The starting design is a 75-residue minibinder that lays a helix and a short strand against a β-sheet of its target, an HTH domain-containing protein from Novosphingobium sp. PhB57.

Target sequence: MPVTAAALASEFVVSERTIYRDIAVLVSRGAVIEGVAGFGYILKPGSFLPPMTFSPDEADAIMLGLRYVMRRGDAALSDGARSAMAKIAEVMPDDSVNQAYLNGLVVGPAGSPQGKVITTIRSAIRLGLKLTFAYTDAEGRSSSRVVWPVVLGFFDHVEMLAAWCEARGAFRHFRTDRIHGEQMTDQPIPMSSDRLMSSYREVEKGVAP

Starting design: RRLFTREEYARARERARARIRRERANADDDDDDNFLADFGKDDDEALADFLGFMYLLFANDLTPAPIFFGDLLLR

Predicted starting complex, target first:
């Protein structure tokens, strides 16, 4: 269905000039867009998907869903999912980390208690802010932690956080299902996320087998 | 930048298991500074998955995304 530049500008809270520029970029990248000035634009069926920016939540959801399809789908669906992941990786900014996303995982249902913890951790990582929580160890003992979150990994039955722990002066690993009372603070981590990751990498790379 | 084989994932995970076994064998029960102090034995497989995956990436000069989905092939 056709959509006018004015409607798009209103929807995305940008000028019509920005919309026309974006359409020109999409066409230059191979999108087939039919349009009549004043009436609207329509993307033709079978056109390549335009380059898109994704929020971090959208990107995470897409990658999870595609990995689920790769595990459950037949060869054609698996090949399609793999191709879609490659195309989406082209629009994600970055560095070599994206190839670490390449395998399927089943994640627990949204709205779980881990979902709230996950949301808070993801926000702290994205904003470069310190995270506080109570952590219950395997013996049931609770302790307060102030941490600098580095990376959050999703595995079949568990999510694991790697973070610099201020009390221990070391990187530690935390199961998210043992984190309670989590709060993202307004205190910045005192180094860039790149430096923090590099420090974690050096520690973990150097550990003997 | 390449995908790792199932064998590469399995070796990295086993390396992490060996590290965990060594650290438990050497741990003082009161050592809160040991990296395993926050984990019981029931946690060893999950920790091995995470540490194995991190080692595999870092040994190949790769850096994970800050949020990543682990490989089911590690299992």
């Amino acid at each position: 269905m056709p959509v006018t530049a004015a409607a798009l500008a209103s929807e995305f809270v940008v000028s019509e000039r920005t919309i026309y520029r974006d359409i020109a970029v999409l066409v230059s990248r191979g999108a087939v867009i039919e349009g009549v000035a004043g009436f609207g634009y329509i993307l033709k069926p079978g056109s390549f998907l335009p380059p898109m920016t994704f929020s971090p939540d959208e990107a995470d959801a897409i990658m999870l869903g595609l990995r689920y399809v790769m595990r459950r789908g037949d060869a054609a669906l698996s090949d399609g999912a793999r191709s879609a992941m490659a195309k989406i990786a082209e629009v994600m900014p970055d560095d070599s980390v994206n190839q670490a996303y390449l395998n399927g995982l089943v994640v627990g249902p949204a709205g779980s208690p881990q979902g709230k913890v996950i949301t808070t951790i993801r926000s702290a990582i994205r904003l470069g802010l310190k995270l506080t929580f109570a952590y219950t160890d395997a013996e049931g003992r609770s302790s307060s932690r102030v941490v600098w979150p580095v990376v959050l990994g999703f595995f079949d039955h568990v999510e694991m956080l790697a973070a610099w722990c201020e009390a221990r002066g070391a990187f530690r690993h935390f199961r998210t299902d043992r984190i309670h009372g989590e709060q993202m603070t307004d205190q910045p981590i005192p180094m860039s996320s790149d430096r923090l990751m590099s420090s974690y990498r050096e520690v973990e790379k150097g550990v003997a087998p | 930048r390449r995908l790792f084989t199932r064998e590469e994932y399995a070796r990295a995970r086993e390396r992490a298991r060996a590290r965990i076994r060594r650290e438990r064998a050497n741990a003082d029960d009161d050592d809160d500074d040991n990296f395993l102090a926050d984990f019981g034995k029931d946690d060893d497989e999950a920790l091995a998955d995470f540490l194995g995956f991190m080692y595999l990436l870092f040994a190949n000069d790769l850096t994970p995304a800050p949020i990543f989905f682990g490989d089911l092939l590690l299992r």

The binder's second helix sets F50 among target F155, M160, A162 and H173, while its segment from P66 to G70 pairs backbone to backbone with target L152 and F154. Binder D38 and D43 meet target arginines, and the first helix reaches the target's C-terminus. All structures and binding effects described here are computed, and none has been tested by experiment.

## Candidate 1: positions 61, 62 and 71

With D61→V, L62→Q and D71→S, predicted binding is diminished. Binder S71 adds hydrogen bonds along target F154 to D156, but V61 gives up the salt bridges to target R201 and K205, and Q62 makes little contact. The lost charge pairing may outweigh the gains. The starting sequence remains the working design.

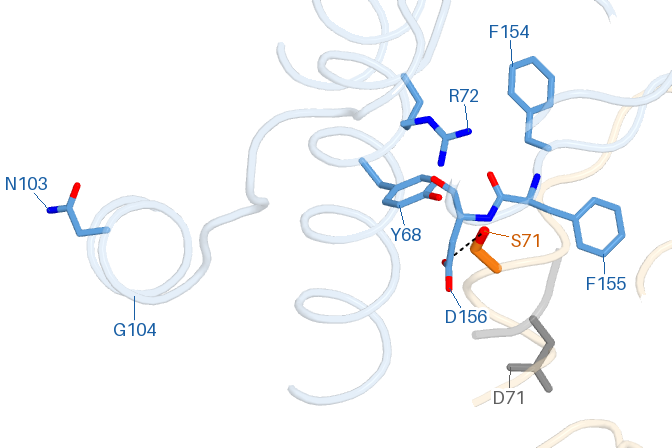
D71→S near target F154, F155 and D156, with the old side chain gray, the new one orange and target residues blue. The close-ups each come from a single predicted structure, whose polar contacts are dashed; the discussion ignores those that don't recur across predictions.

## Candidate 2: positions 40, 47 and 70

The G40→P, L47→I, G70→A variant makes a weaker modeled interaction than the working design. Binder P40 settles against target A138 and R178, and binder A70 adds contact with target F155. However, I47 loses the leucine's contact with target H173, perhaps because a β-branched side chain fits this helical site less well.

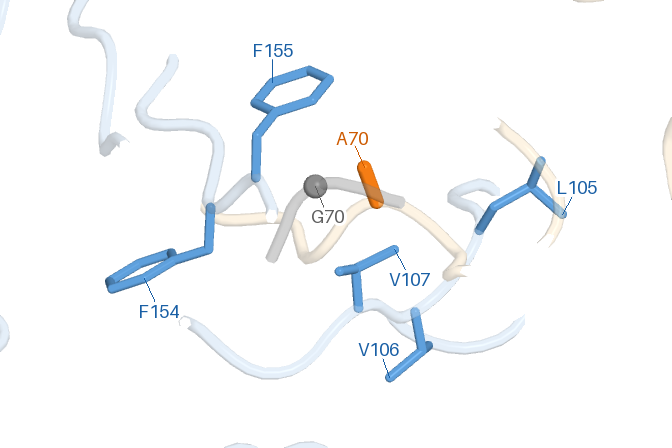
G70→A beside target L105, F154 and F155.

## Candidate 3: positions 67 and 72

The I67→L and L72→Q mutations reduce predicted affinity. Binder L67 still lies against target R122 and F154, and Q72 only grazes the target, so the local contacts do not explain the decline. Farther away, binder R15 and R22 lose their hydrogen bonds to the target's C-terminal backbone.

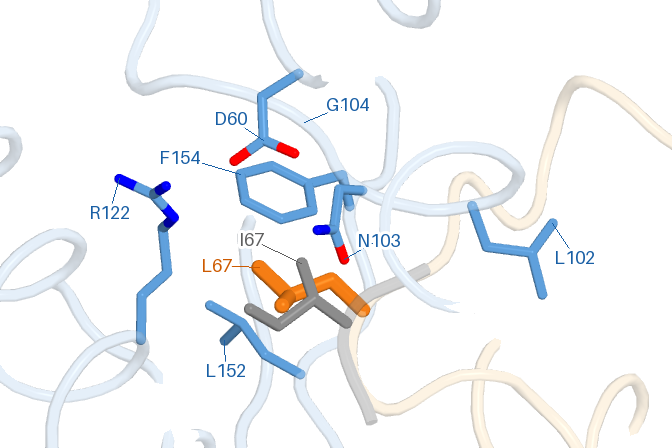
I67→L among target R122, L152 and F154.

## Candidate 4: positions 43 and 50

The binder with D43→N and F50→L is predicted to underperform the working design by a wide margin, and it cannot be placed reliably on the target. Asparagine lacks the charge that pairs with target R175 and R178, while leucine offers less surface to the hollow around target F155 and M160. Either loss could be responsible.

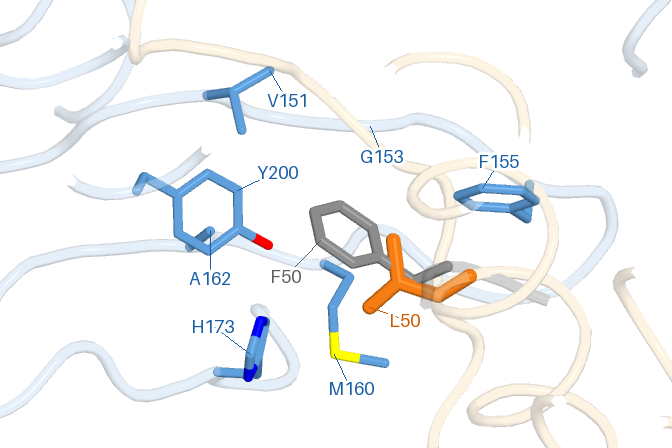
F50→L laid onto the working design's pose, among target F155, M160, A162 and H173.

## Candidate 5: positions 38, 49 and 62

Carrying D38→M, D49→L and L62→H, the binder is expected to bind far worse. No dependable bound structure emerges, leaving only the old contacts as clues. Binder D38 pairs with target R145 and R172, which neutral methionine cannot do. That is a plausible cause, although replacing binder D49 beside target F155 may also matter.

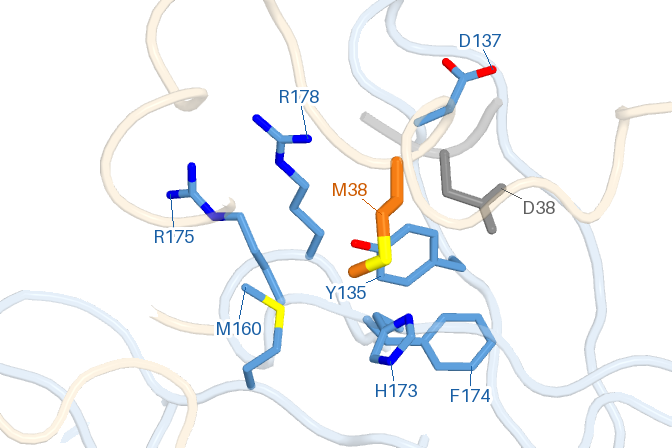
D38→M superimposed on the working design's pose, near target Y135, F174 and R175.

## Candidate 6: positions 43, 58 and 67

In the presence of D43→L, F58→R and I67→V, computed binding is greatly diminished, and the binder's placement is uncertain. Position 43 again loses its charge. Binder F58 normally rests against target Y200, R201 and E204, so arginine would remove an aromatic face and might be repelled by target R201.

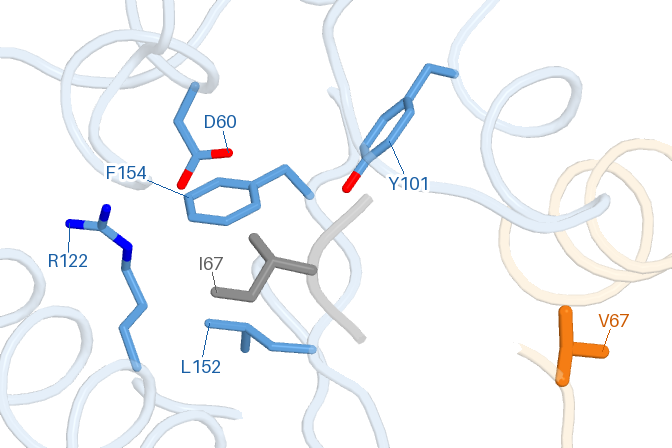
I67→V laid onto the working design's pose, beside target R122, L152 and F154.

## Candidate 7: positions 55 and 65

The modeled interaction of the Y55→S, A65→P variant keeps roughly the strength of the working design. Binder Y55 only brushes target E204 and K205, so serine has little to lose. Proline gives up the alanine's contact with target Y101, apparently at little cost. Neither mutation is carried forward.

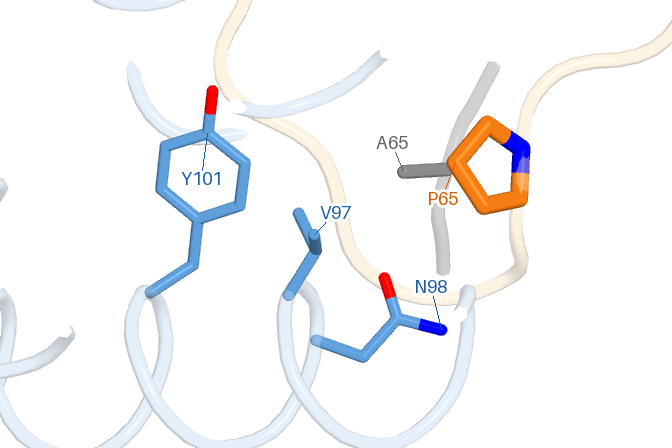
A65→P near target V97, N98 and Y101.

## Candidate 8: positions 50 and 69

Together, F50→W and F69→L are about neutral for predicted affinity. The larger indole reaches target V151 and G153 and hydrogen-bonds with target H173 and Y200. Binder L69 keeps target F154 but lets go of target R67, Y101 and L105. A gain at one site may cancel a loss at the other, and the working design stands.

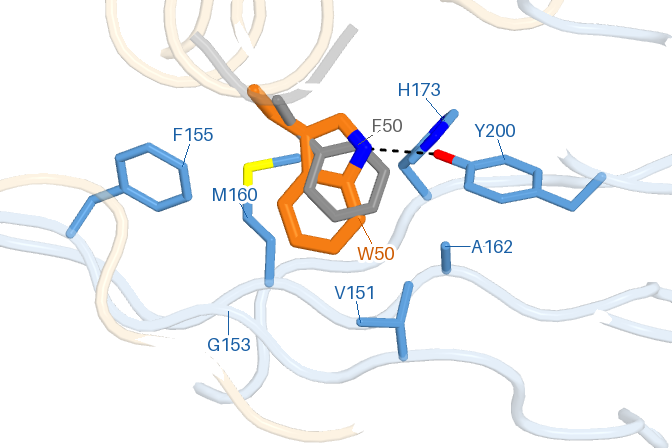
F50→W among target V151, G153, F155, H173 and Y200.

## Candidate 9: positions 1, 53 and 67

The binder with R1→M, F53→M and I67→T is predicted to outbind the working design. Position 53 moves its contact from target A100 to target F155, and binder F50 now also reaches target G153. Binder T67 leaves target R122, stays against target F154 and gains a backbone hydrogen bond to target N98. M1 makes no lasting contact. Flexible methionine at 53 may improve the central packing, but no mutation is tested alone. All three enter the working design.

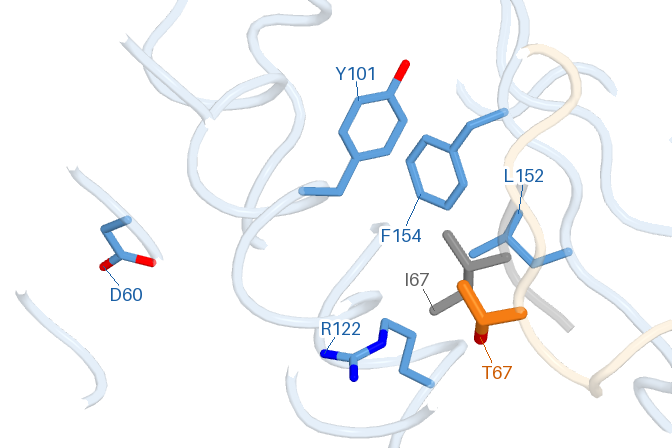
I67→T beside target Y101, R122, L152 and F154.

## Candidate 10: positions 66 and 67

Carrying P66→G and T67→I, the binder is expected to bind worse than the new working design. Glycine preserves the backbone pairing with target L152 but loses the ring's contact with target I125, and probably loosens the approach to the strand. Isoleucine regains target R122, while binder M53 slips away from target F155.

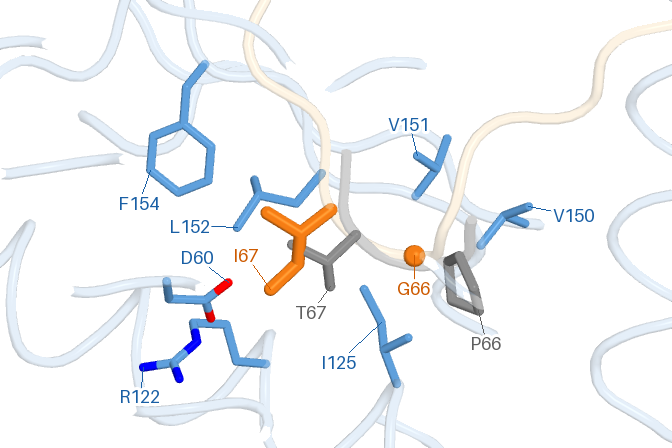
T67→I and P66→G near target R122, I125, L152 and F154.

## Candidate 11: positions 46, 51 and 66

With A46→V, L51→I and P66→R, predicted binding is sharply diminished. The local contacts do not show why: binder V46 adds target M160, binder I51 keeps target H173, and binder R66 gains a salt bridge with target D194. Possible costs are the loss of proline's rigidity and the introduction of β-branched residues into a helix.

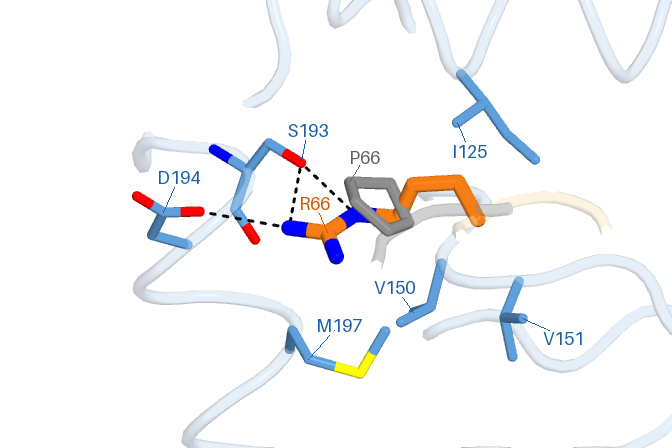
P66→R near target I125, S193, D194 and M197.

## Candidate 12: positions 38, 55 and 69

The D38→E, Y55→I, F69→N variant loses much modeled binding strength, and its pose shifts. Binder E38 pairs with target R145, R168 and R172, but binder I55 loses target A208 and P209. Polar N69 abandons the phenylalanine's patch around target Y101, L102, L105 and F154, and binder P66 unpairs from target L152. Disruption around the strand may outweigh the added salt bridges.

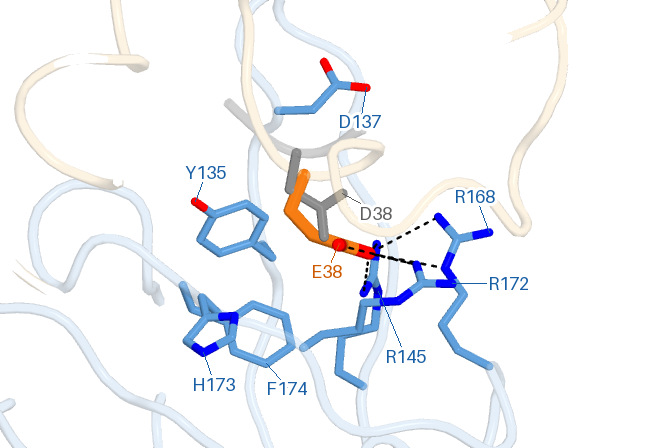
D38→E among target Y135, R145, R168 and R172.

## Candidate 13: positions 19, 50 and 64

The R19→V, F50→L and P64→V mutations greatly reduce predicted affinity and leave no trustworthy bound arrangement. Valine cannot reproduce binder R19's salt bridge to target E204, nor the shape of binder P64 against target V151 and M197. F50→L again accompanies a large decline, suggesting that the aromatic ring matters, though it is never changed alone.

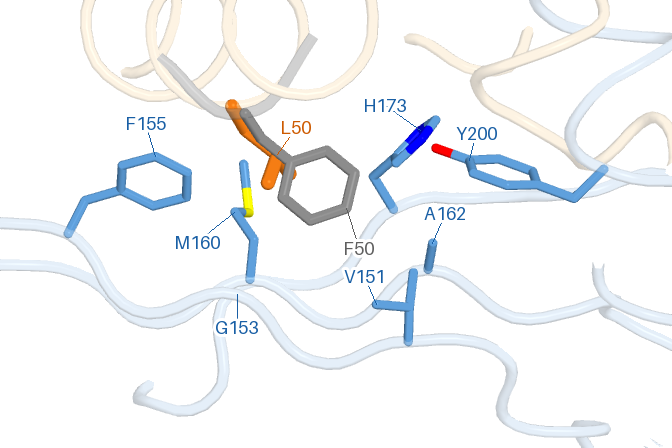
F50→L overlaid on the working design's pose, near target G153, F155, M160 and H173.

## Candidate 14: positions 51 and 55

The binder with L51→W and Y55→S is computed to underperform the working design. Binder W51 adds a hydrogen bond to target H173, but neighboring F50 loses target G153, possibly through crowding. Serine may also cost more than in candidate 7, because in the current working design binder Y55 rests against target A208 and P209.

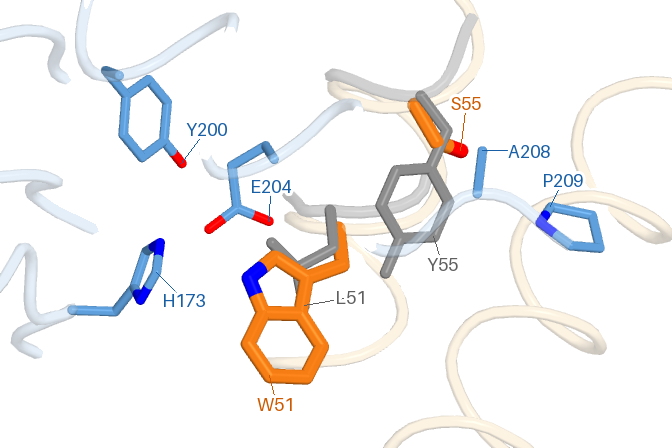
L51→W and Y55→S near target H173, Y200, A208 and P209.

## Candidate 15: positions 32 and 58

Carrying D32→P and F58→W, the binder is predicted to bind better. W58 lies against target Y200, R201 and E204 and adds a backbone hydrogen bond to target R201. The backbone at binder position 32 switches from target R172 to R168, while binder F35 gains target H173 and binder Y55 hydrogen-bonds to target E204. A broader ring and a stiffer loop may both help. Both mutations join the working design.

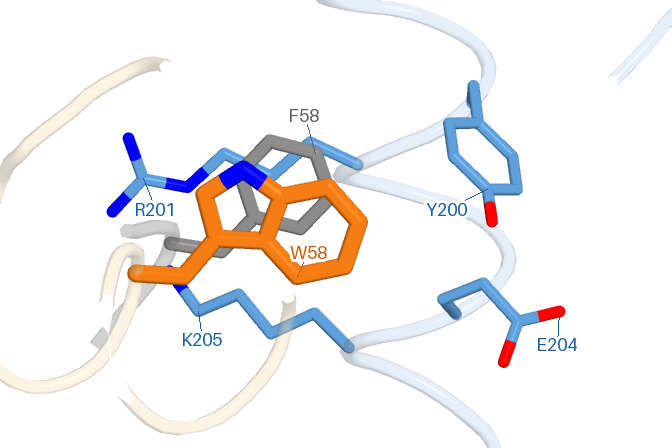
F58→W beside target Y200, R201, E204 and K205.

## Candidate 16: positions 44, 46 and 51

In the presence of D44→R, A46→L and L51→R, modeled binding is diminished. Binder R44 stays clear of the target, while R51 trades contact with target H173 for a salt bridge to target E204. Binder L46 spreads onto target F155, M160 and R175. Meanwhile binder F35 and F39 lose target H173 and R175, respectively, suggesting that the larger side chains disturb the neighboring loop.

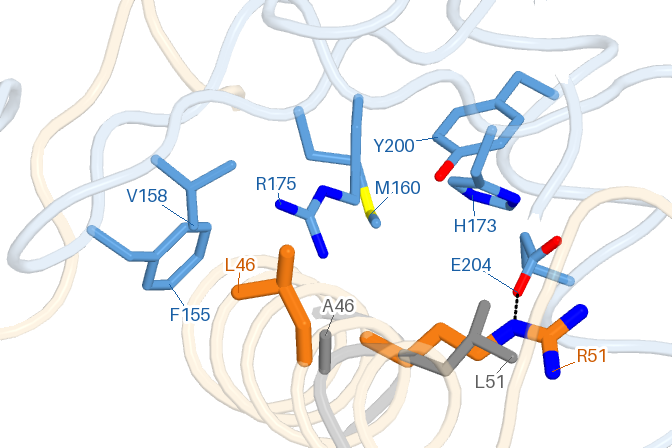
A46→L and L51→R among target F155, M160, H173, R175 and E204.

## The resulting design

Candidate 15 is the best overall. It carries R1→M, D32→P, F53→M, F58→W and I67→T, and its predicted binding is far better than that of the starting design, with a confidently modeled interface.

Final sequence: MRLFTREEYARARERARARIRRERANADDDDPDNFLADFGKDDDEALADFLGMMYLLWANDLTPAPTFFGDLLLR

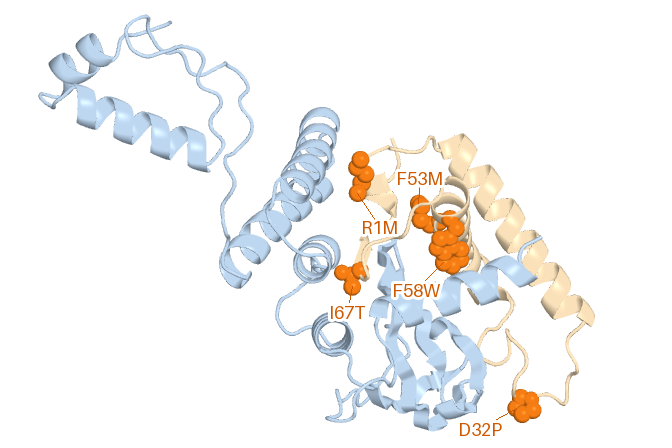
The whole final complex, with the target pale blue, the binder pale orange and side chains that differ from the start as orange spheres.

## What the target asks of a binder

Because the mutations come in groups, preferences at single positions are inferences. The predictions favor an aromatic residue at binder position 50, against target F155, M160, A162 and H173, and a broad ring at 58, against the target's helix at Y200 to E204. Around this center they favor methionine at binder position 53, small alanine at 46 and leucine at 47 and 51.

They also favor intact backbone pairing with target L152 and F154, made by binder P66, F68 and G70, with threonine at 67. Binder position 69 appears to need a hydrophobic side chain: leucine is tolerated alongside W50, whereas asparagine accompanies a large loss. Aspartates at binder positions 38, 43 and 61 complement the target's arginines, and proline suits the loop at 32.

The predictions argue against neutralizing those aspartates, removing the aromatic rings at 50 and 58, replacing P66, or putting bulkier or β-branched residues at 46, 47 and 51. Added contacts alone are a poor guide, since several candidates gain hydrogen bonds or salt bridges and still lose predicted affinity.